User: The target is the AlpA family phage regulatory protein from Aeromonas.

Target sequence: MNQKATRSTYIKGAERLHADPHATADVKPSSPAARSYHFLLIREVLALIPVSKTTWYDGIRKGIYPKGYSLGGRSVAWRSCDIEDLMQKLVGGM

Starting antibody Fv, each chain numbered sequentially: VH: EVQLVQSGAEVKKPGASVKVSCKASGYTFTDSAIHWVRQAPGQGLEWIGGIYPADSMEFYRRKFQGRVTMTADTSTSTVYMELSSLRSEDTAVYYCARSLLDDRYFDYWGQGTLVTVSS VL: DVQVTQSPSSLSASVGDRVTITCRSSESLEFDPNINLLSWYLHKPGKAPQLLIYEASNRASGVPDRFSGSGSGTDFTLTISSLQPEDFATYYCQQDLRVPFTFGQGTKVEIK

Predicted structure:
Amino acid sequence: MNQKATRSTYIKGAERLHADPHATADVKPSSPAARSYHFLLIREVLALIPVSKTTWYDGIRKGIYPKGYSLGGRSVAWRSCDIEDLMQKLVGGM
Amino acid sequence: EVQLVQSGAEVKKPGASVKVSCKASGYTFTDSAIHWVRQAPGQGLEWIGGIYPADSMEFYRRKFQGRVTMTADTSTSTVYMELSSLRSEDTAVYYCARSLLDDRYFDYWGQGTLVTVSS
Amino acid sequence: DVQVTQSPSSLSASVGDRVTITCRSSESLEFDPNINLLSWYLHKPGKAPQLLIYEASNRASGVPDRFSGSGSGTDFTLTISSLQPEDFATYYCQQDLRVPFTFGQGTKVEIK
Repeated sequence: MNQKATRSTYIKGAERLHADPHATADVKPSSPAARSYHFLLIREVLALIPVSKTTWYDGIRKGIYPKGYSLGGRSVAWRSCDIEDLMQKLVGGM
Repeated sequence: EVQLVQSGAEVKKPGASVKVSCKASGYTFTDSAIHWVRQAPGQGLEWIGGIYPADSMEFYRRKFQGRVTMTADTSTSTVYMELSSLRSEDTAVYYCARSLLDDRYFDYWGQGTLVTVSS
Repeated sequence: DVQVTQSPSSLSASVGDRVTITCRSSESLEFDPNINLLSWYLHKPGKAPQLLIYEASNRASGVPDRFSGSGSGTDFTLTISSLQPEDFATYYCQQDLRVPFTFGQGTKVEIK
């Protein structure tokens, strides 16, 4: 069976992103206010946010869409919580 | 080894709600999404929506938004789908199905739950 | 919404026949080069659907060699090279490029 390498990563907010430049090593874990999320790859994101790849990346550059995170190597992913927030904004404007 | 086992058949009246369960085993529950697909009598397959158990993120086909809620209980590896304001056209077999992260095709399916809505 | 349409709606064939079923999408399902987000399922009455082909051409685990998928962009084909008695079923294509994930209307394959 030729399965694509599929990464199922559940990463609780502050606990798993210590190598990310947006995570801080000196911030003690705060209370349970940190949101749970998992990572979505570009195919999952664009299934949920129905725009072209070009529109998506242009929107990131313009600050309209959330930036992704490097998962090491060439992989980029988006936090599910950021995509969920975006979807709520789009429903609210629709 | 992967199994999705659904709750039993339901008979409901119009206007009621139904809650169908889907218990997963044989894999890491939080490594996937669980989707719901239905088939009305004499009709094809219709995707309803899905949930990521890792953080309970839900997503739905627009026609069901507002009537459907999905929840996940990681302690029992179970997903629930609740459909409210039932109508006769909601009579269908409801399937849960698994997709792995980054893959949205459904590699394992539950046995199906018949929901009958009649006055 | 992305629509997928199957042809034919039904067909009858004999054991040993080569059977082809087509699926046409209202927009391209190509996500990356050689990655087309189209799957095929087999569904028998009273049973759960079964995945046959994912990403247009990859056989799922345990699926016999007689099943193959091909196509890209908007046009896809499921081929059964030598029909067997157990292949009596309804076949569905499904796109997973965009929510809502949509299925074709189905193709019923009957054994003569």

Advisor: All structures and binding outcomes here are computational predictions, not measurements.

User: The first step is heavy-chain Leu100Gln + Leu101Ile. Leu100 grazes target Gln3 and Thr6, and Leu101 grazes target Thr6, Arg7, Phe39 and Glu44. Is the variant expected to bind worse?

Advisor: Yes, worse. It has no reliable modelled pose, so contacts cannot explain the loss. The start remains the working design.

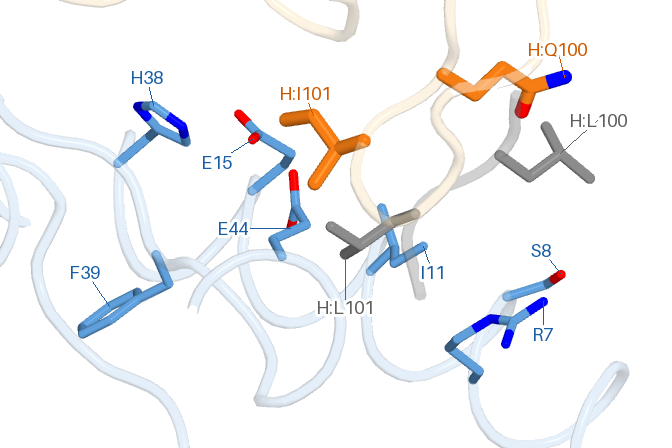
Heavy-chain Leu100Gln + Leu101Ile, with old side chains gray, new ones orange, and target residues including Arg7, Phe39 and Glu44 blue. These views use one predicted model apiece and draw its polar contacts as dashes; the text goes by what most predictions agree on, which may be fewer bonds.

User: Heavy-chain Asp102 lies against target Leu41 and Arg43, and its backbone hydrogen-bonds to the like-charged target Glu44. Light-chain Ile35 brushes target Arg43. Does Asp102Gly + Ile35Glu improve predicted affinity?

Advisor: Yes, it improves, and both substitutions carry forward. In a shifted pose, the glycine backbone hydrogen-bonds to target Arg43 and Glu44, while the new glutamate forms a salt bridge with Arg43. Removing an acid beside Glu44 may relieve repulsion, though neither substitution is tested alone.

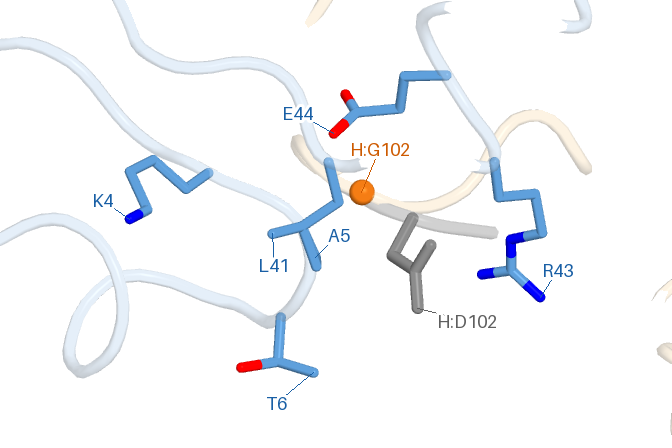
Heavy-chain Asp102Gly with target Leu41, Arg43 and Glu44.

User: Heavy-chain Leu101 now rests on target His38. Is Leu101Gly a poorer predicted binder than the working design?

Advisor: No, an equivalent one, and it is not adopted. Glycine only skims target Arg7 and Glu44. Heavy-chain Gly102 loses its backbone hydrogen bonds while heavy-chain Tyr52 regains a bond to target Glu44, so the changes may offset each other.

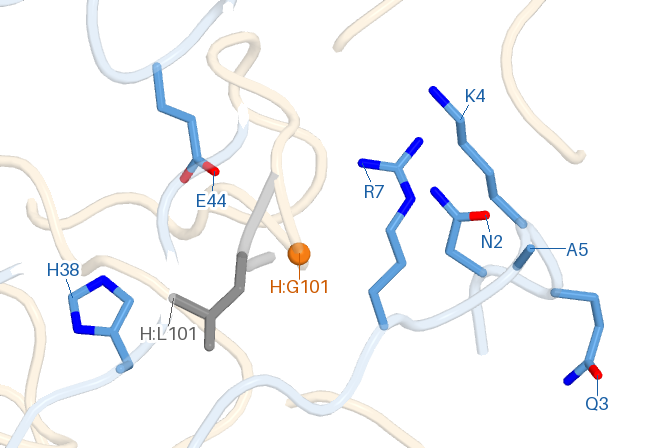
Heavy-chain Leu101Gly with target Arg7, His38 and Glu44.

User: Light-chain Phe31 nestles against target Ile42, Arg43, Leu46 and Lys53. Is predicted binding preserved in Phe31His?

Advisor: No, it is greatly reduced, and no dependable pose emerges. Those aliphatic residues and the carbon stems of the basic ones probably suit a nonpolar ring better than the smaller, polar histidine. Phenylalanine stays.

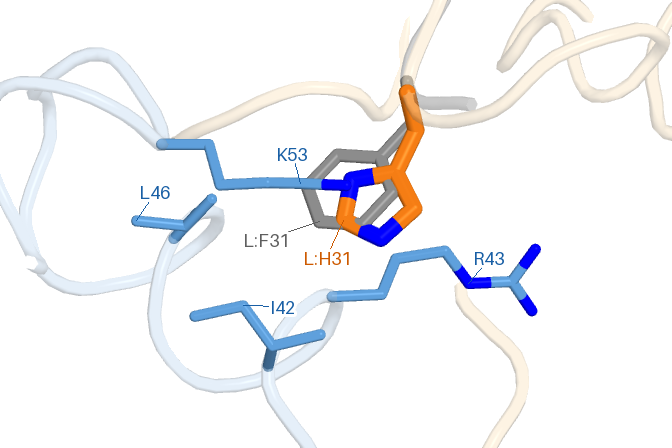
Light-chain Phe31His with target Ile42, Arg43, Leu46 and Lys53.

User: Heavy-chain Ala54 grazes target Ser36. Light-chain Val99 touches target Leu48 and shares a backbone hydrogen bond with target Ala47. Is Ala54Ser + Val99Leu expected to bind worse?

Advisor: Yes, far worse, so neither is kept. The variant cannot be placed reliably. Leucine might crowd the close backbone pairing, but the serine could also be responsible.

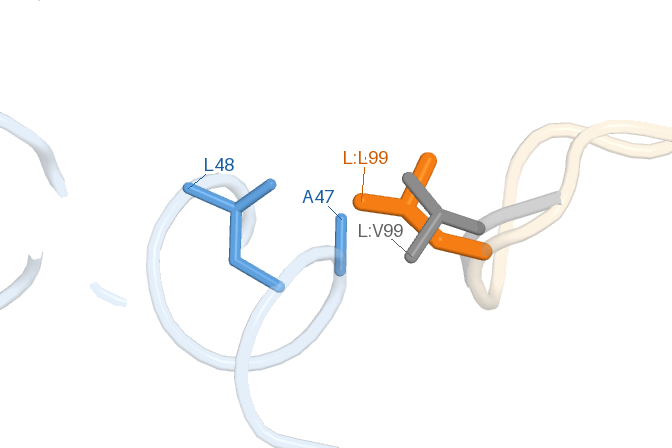
Light-chain Val99Leu laid onto the earlier design's pose, with target Ala47 and Leu48.

User: Heavy-chain Thr30 has no lasting target contact, while heavy-chain Arg104 lies against target Ala47 and the likewise positive Arg43. Does Thr30Leu + Arg104Leu improve predicted affinity?

Advisor: Yes, it improves, and both join the working design. The pose shifts, with heavy-chain Leu104 against target Glu44 and heavy-chain Leu30 still lacking a steady partner. Relief of repulsion between the arginines is plausible, although the pair shares the credit.

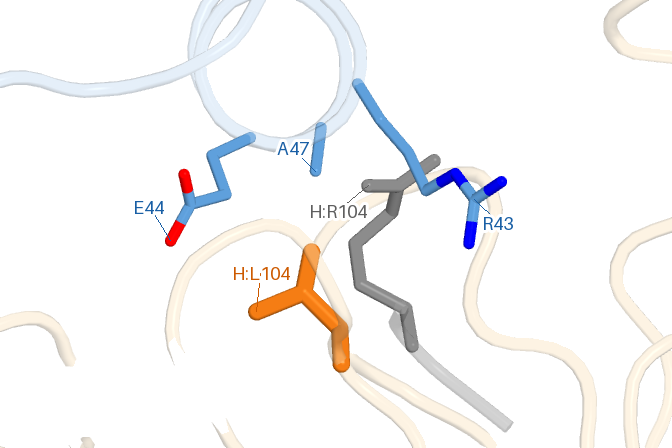
Heavy-chain Arg104Leu with target Arg43, Glu44 and Ala47.

User: Heavy-chain Asp103 now forms a salt bridge with target Arg43. Is Asp103Lys a poorer predicted binder?

Advisor: No, a better one, and it is kept. The pose moves and the lysine sits near target Arg43. Trading a salt bridge for neighbouring positive charges would normally hurt, so the contacts do not explain this gain.

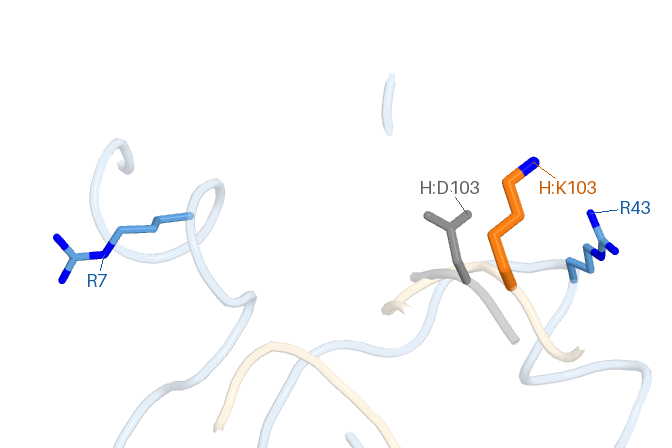
Heavy-chain Asp103Lys with target Arg7 and Arg43.

User: Heavy-chain Gly102 bonds through its backbone to target Glu44, and light-chain Glu35 pairs with target Arg43. Is predicted binding preserved in Gly102Val + Glu35Tyr?

Advisor: No, it falls sharply, with no trustworthy pose, and both are dropped. Branched valine may disfavor a loop shape that glycine allows, or the bulky tyrosine may fit poorly beside target Arg43. Their effects cannot be separated.

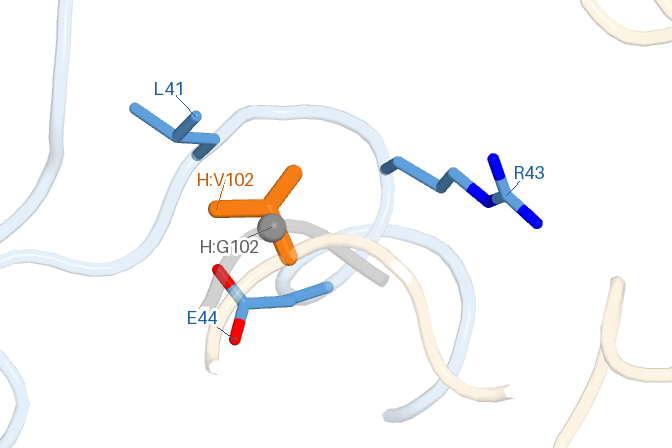
Heavy-chain Gly102Val laid onto the earlier design's pose, with target Leu41, Arg43 and Glu44.

User: Heavy-chain Glu58 brushes target Glu84, and heavy-chain Leu101 now skims target Thr9, His38 and Glu44. Is Glu58Thr + Leu101Arg expected to bind worse?

Advisor: No, better, and both carry forward. In an adjusted pose, the arginine rests on target Thr9 and the threonine makes no consistent contact. The gain could reflect that new packing, the removal of an acid near target Glu84, or both.

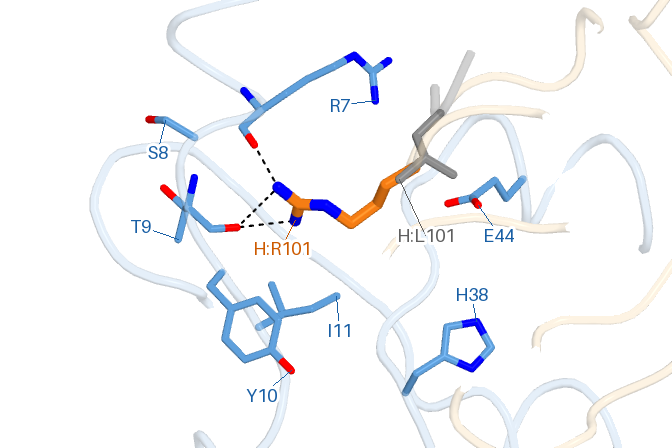
Heavy-chain Leu101Arg with target Thr9, His38 and Glu44.

User: Heavy-chain Arg101 contacts target Thr9, and heavy-chain Leu104 contacts target Glu44. Does Arg101Ser + Leu104Arg improve predicted affinity?

Advisor: No, it drops steeply, and the working design stands. The pose shifts, and serine hardly reaches target Thr9 and Glu44. The restored arginine touches target Ala47 and hydrogen-bonds to the backbone of target Arg43, again bringing like charges together. Lost packing and renewed repulsion may outweigh that bond.

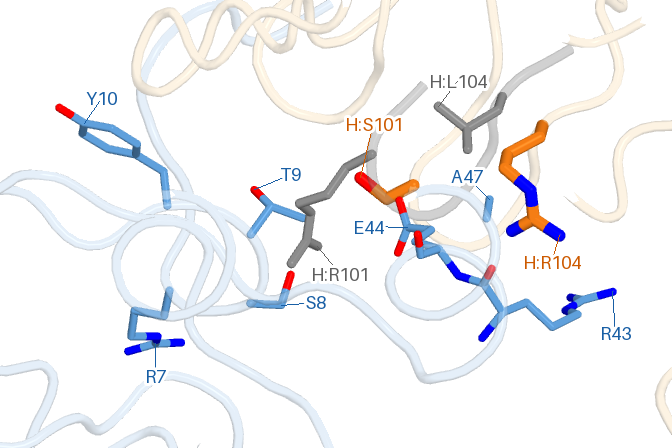
Heavy-chain Arg101Ser + Leu104Arg with target Thr9, Arg43, Glu44 and Ala47.

User: Heavy-chain Met57 lies across target His38, Leu40 and Glu84. Is Met57Ile a poorer predicted binder?

Advisor: Yes, a poorer one, so methionine stays. In the altered pose, isoleucine touches target Ser80 and Glu84 but misses His38 and Leu40. A long, flexible, unbranched side chain probably spans this surface better.

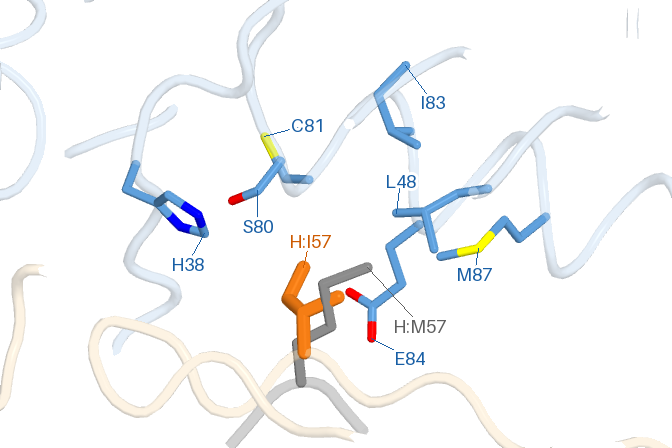
Heavy-chain Met57Ile with target His38, Ser80 and Glu84.

User: Heavy-chain Tyr52 presses on target His38, Leu40 and Glu44, hydrogen-bonding to the last. Heavy-chain Asp55 lies along target Ser36, Tyr37 and His38, hydrogen-bonding to His38 and Ser80. Is predicted binding preserved in Tyr52Asn + Asp55His?

Advisor: No, it is much reduced, and neither is retained. The pose changes, and both new residues contact only target His38, with asparagine hydrogen-bonding to it. Losing the wider network of packing and polar bonds is the likely cost, though each substitution's share is unknown.

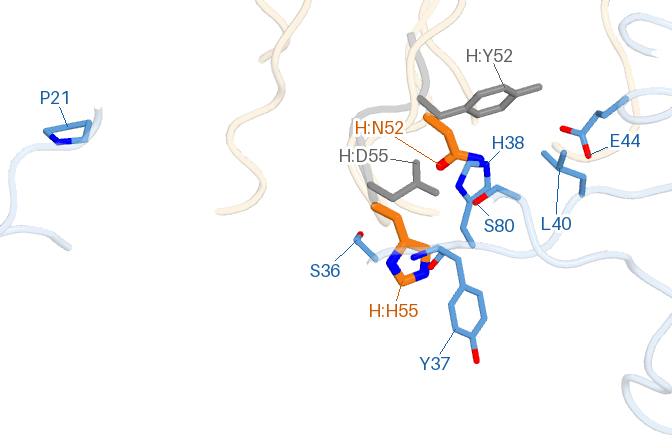
Heavy-chain Tyr52Asn + Asp55His with target His38, Leu40, Glu44 and Ser80.

User: Heavy-chain Lys103 sits near the positive target Arg43. Is Lys103Gln expected to bind worse?

Advisor: No, about equally, and lysine remains. Glutamine lightly touches target Arg43 and Glu44. A positive charge seems unnecessary here, so the earlier gain may owe more to removing aspartate than to adding lysine.

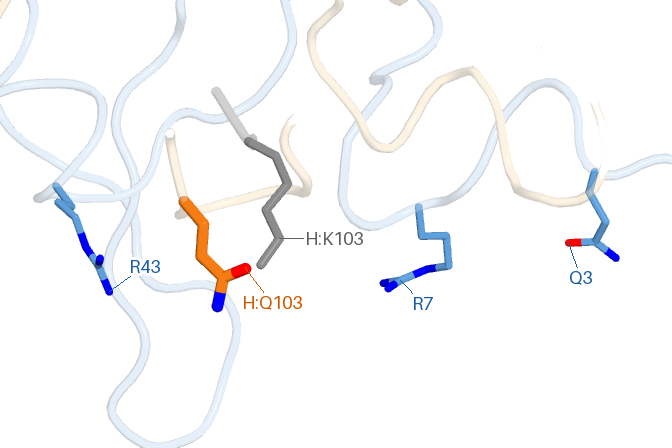
Heavy-chain Lys103Gln with target Gln3, Arg7 and Arg43.

User: Light-chain Glu35 makes a salt bridge with target Arg43. Does Glu35Ala improve predicted affinity?

Advisor: No, it holds steady, and glutamate stays. Alanine scarcely reaches target Arg43, so this bridge appears dispensable, perhaps because light-chain Glu55 also pairs with that arginine.

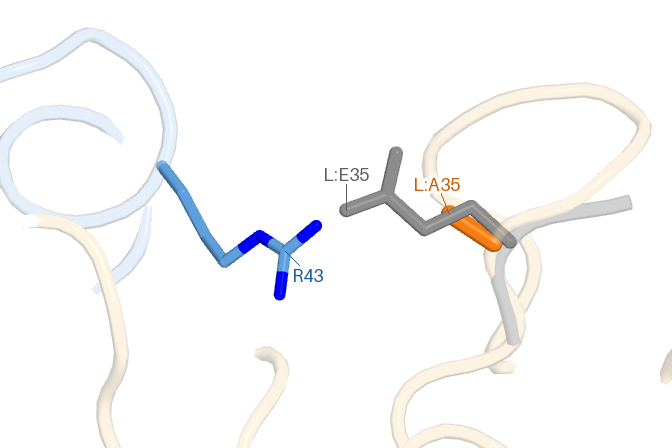
Light-chain Glu35Ala with target Arg43, the old binder laid onto the new pose.

User: Heavy-chain Met57 spans target His38, Leu40 and Glu84, and light-chain Phe31 meets target Ile42, Arg43, Leu46 and Lys53. Is Met57Leu + Phe31Tyr a poorer predicted binder?

Advisor: Yes, a poorer one, and it is set aside. With the pose shifted, leucine retains only target Glu84, and tyrosine only target Arg43 and Lys53. Both lose their hydrophobic partners, so either could account for the decline.

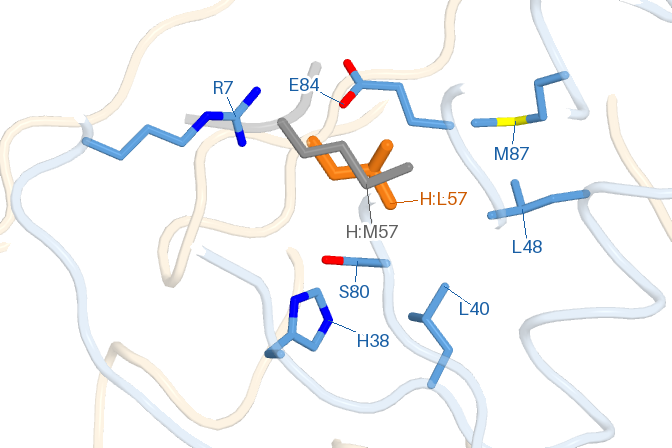
Heavy-chain Met57Leu with target His38, Leu40 and Glu84.

User: Heavy-chain Tyr52 contacts target His38 and Leu40 and hydrogen-bonds to target Glu44, while light-chain Glu35 pairs with target Arg43. Is predicted binding preserved in Tyr52Ile + Glu35Thr?

Advisor: No, it is greatly reduced, and neither is kept. Isoleucine meets target Tyr10 and His38 but not Leu40 or Glu44, and threonine just grazes target Arg43. Since alanine is tolerated at light-chain position 35, losing the tyrosine is the likelier cause, though that substitution is not isolated.

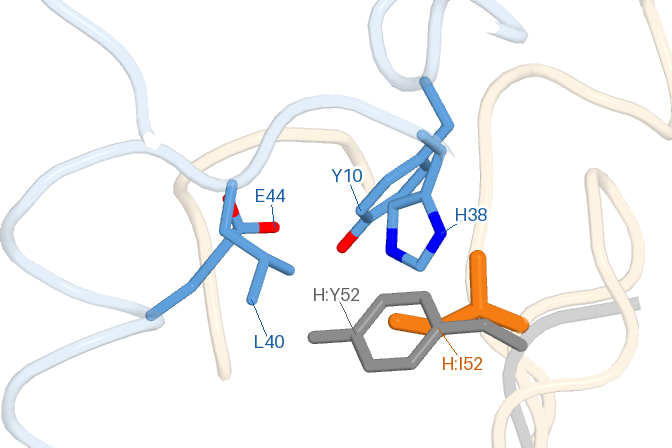
Heavy-chain Tyr52Ile with target Tyr10, His38, Leu40 and Glu44.

User: Which design ranks best overall?

Advisor: The one carrying heavy-chain Thr30Leu + Glu58Thr + Leu101Arg + Asp102Gly + Asp103Lys + Arg104Leu and light-chain Ile35Glu. It is predicted to bind far better than the start, with a confidently modelled interface.

Its sequence: VH: EVQLVQSGAEVKKPGASVKVSCKASGYTFLDSAIHWVRQAPGQGLEWIGGIYPADSMTFYRRKFQGRVTMTADTSTSTVYMELSSLRSEDTAVYYCARSLRGKLYFDYWGQGTLVTVSS VL: DVQVTQSPSSLSASVGDRVTITCRSSESLEFDPNENLLSWYLHKPGKAPQLLIYEASNRASGVPDRFSGSGSGTDFTLTISSLQPEDFATYYCQQDLRVPFTFGQGTKVEIK

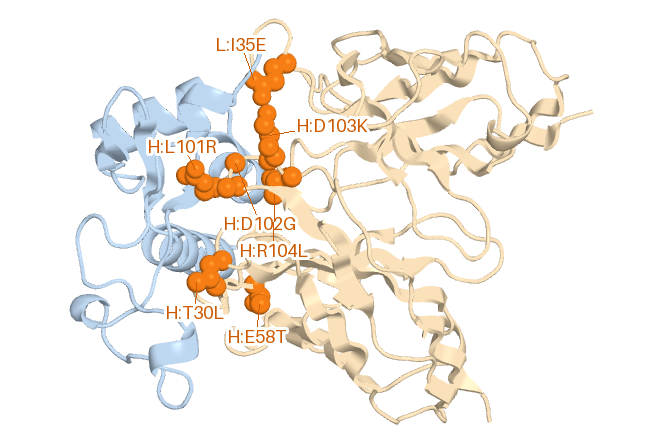
The whole final complex, with the target pale blue, the binder pale orange, and side chains that differ from the start as orange spheres.

User: What does this target want from a binder?

Advisor: The predictions favor a nonpolar aromatic ring at light-chain 31, against target Ile42 and Leu46, and flexible methionine at heavy-chain 57, reaching target His38 and Leu40. Single substitutions support both. Paired substitutions suggest keeping heavy-chain Tyr52 and Asp55, which hydrogen-bond to target Glu44, His38 and Ser80, and more tentatively heavy-chain Ala54 and light-chain Val99.

In the third heavy-chain binding loop, they favor arginine at 101, glycine at 102 and leucine at 104, again on paired evidence, with lysine or glutamine at 103. Light-chain 35 accepts glutamate or alanine, so a salt bridge to target Arg43 is not automatically valuable.

They disfavor polar rings at light-chain 31 and, in the heavy chain, branched residues at 57, smaller replacements for Tyr52, aspartate at 102 or 103, and arginine at 104 beside target Arg43.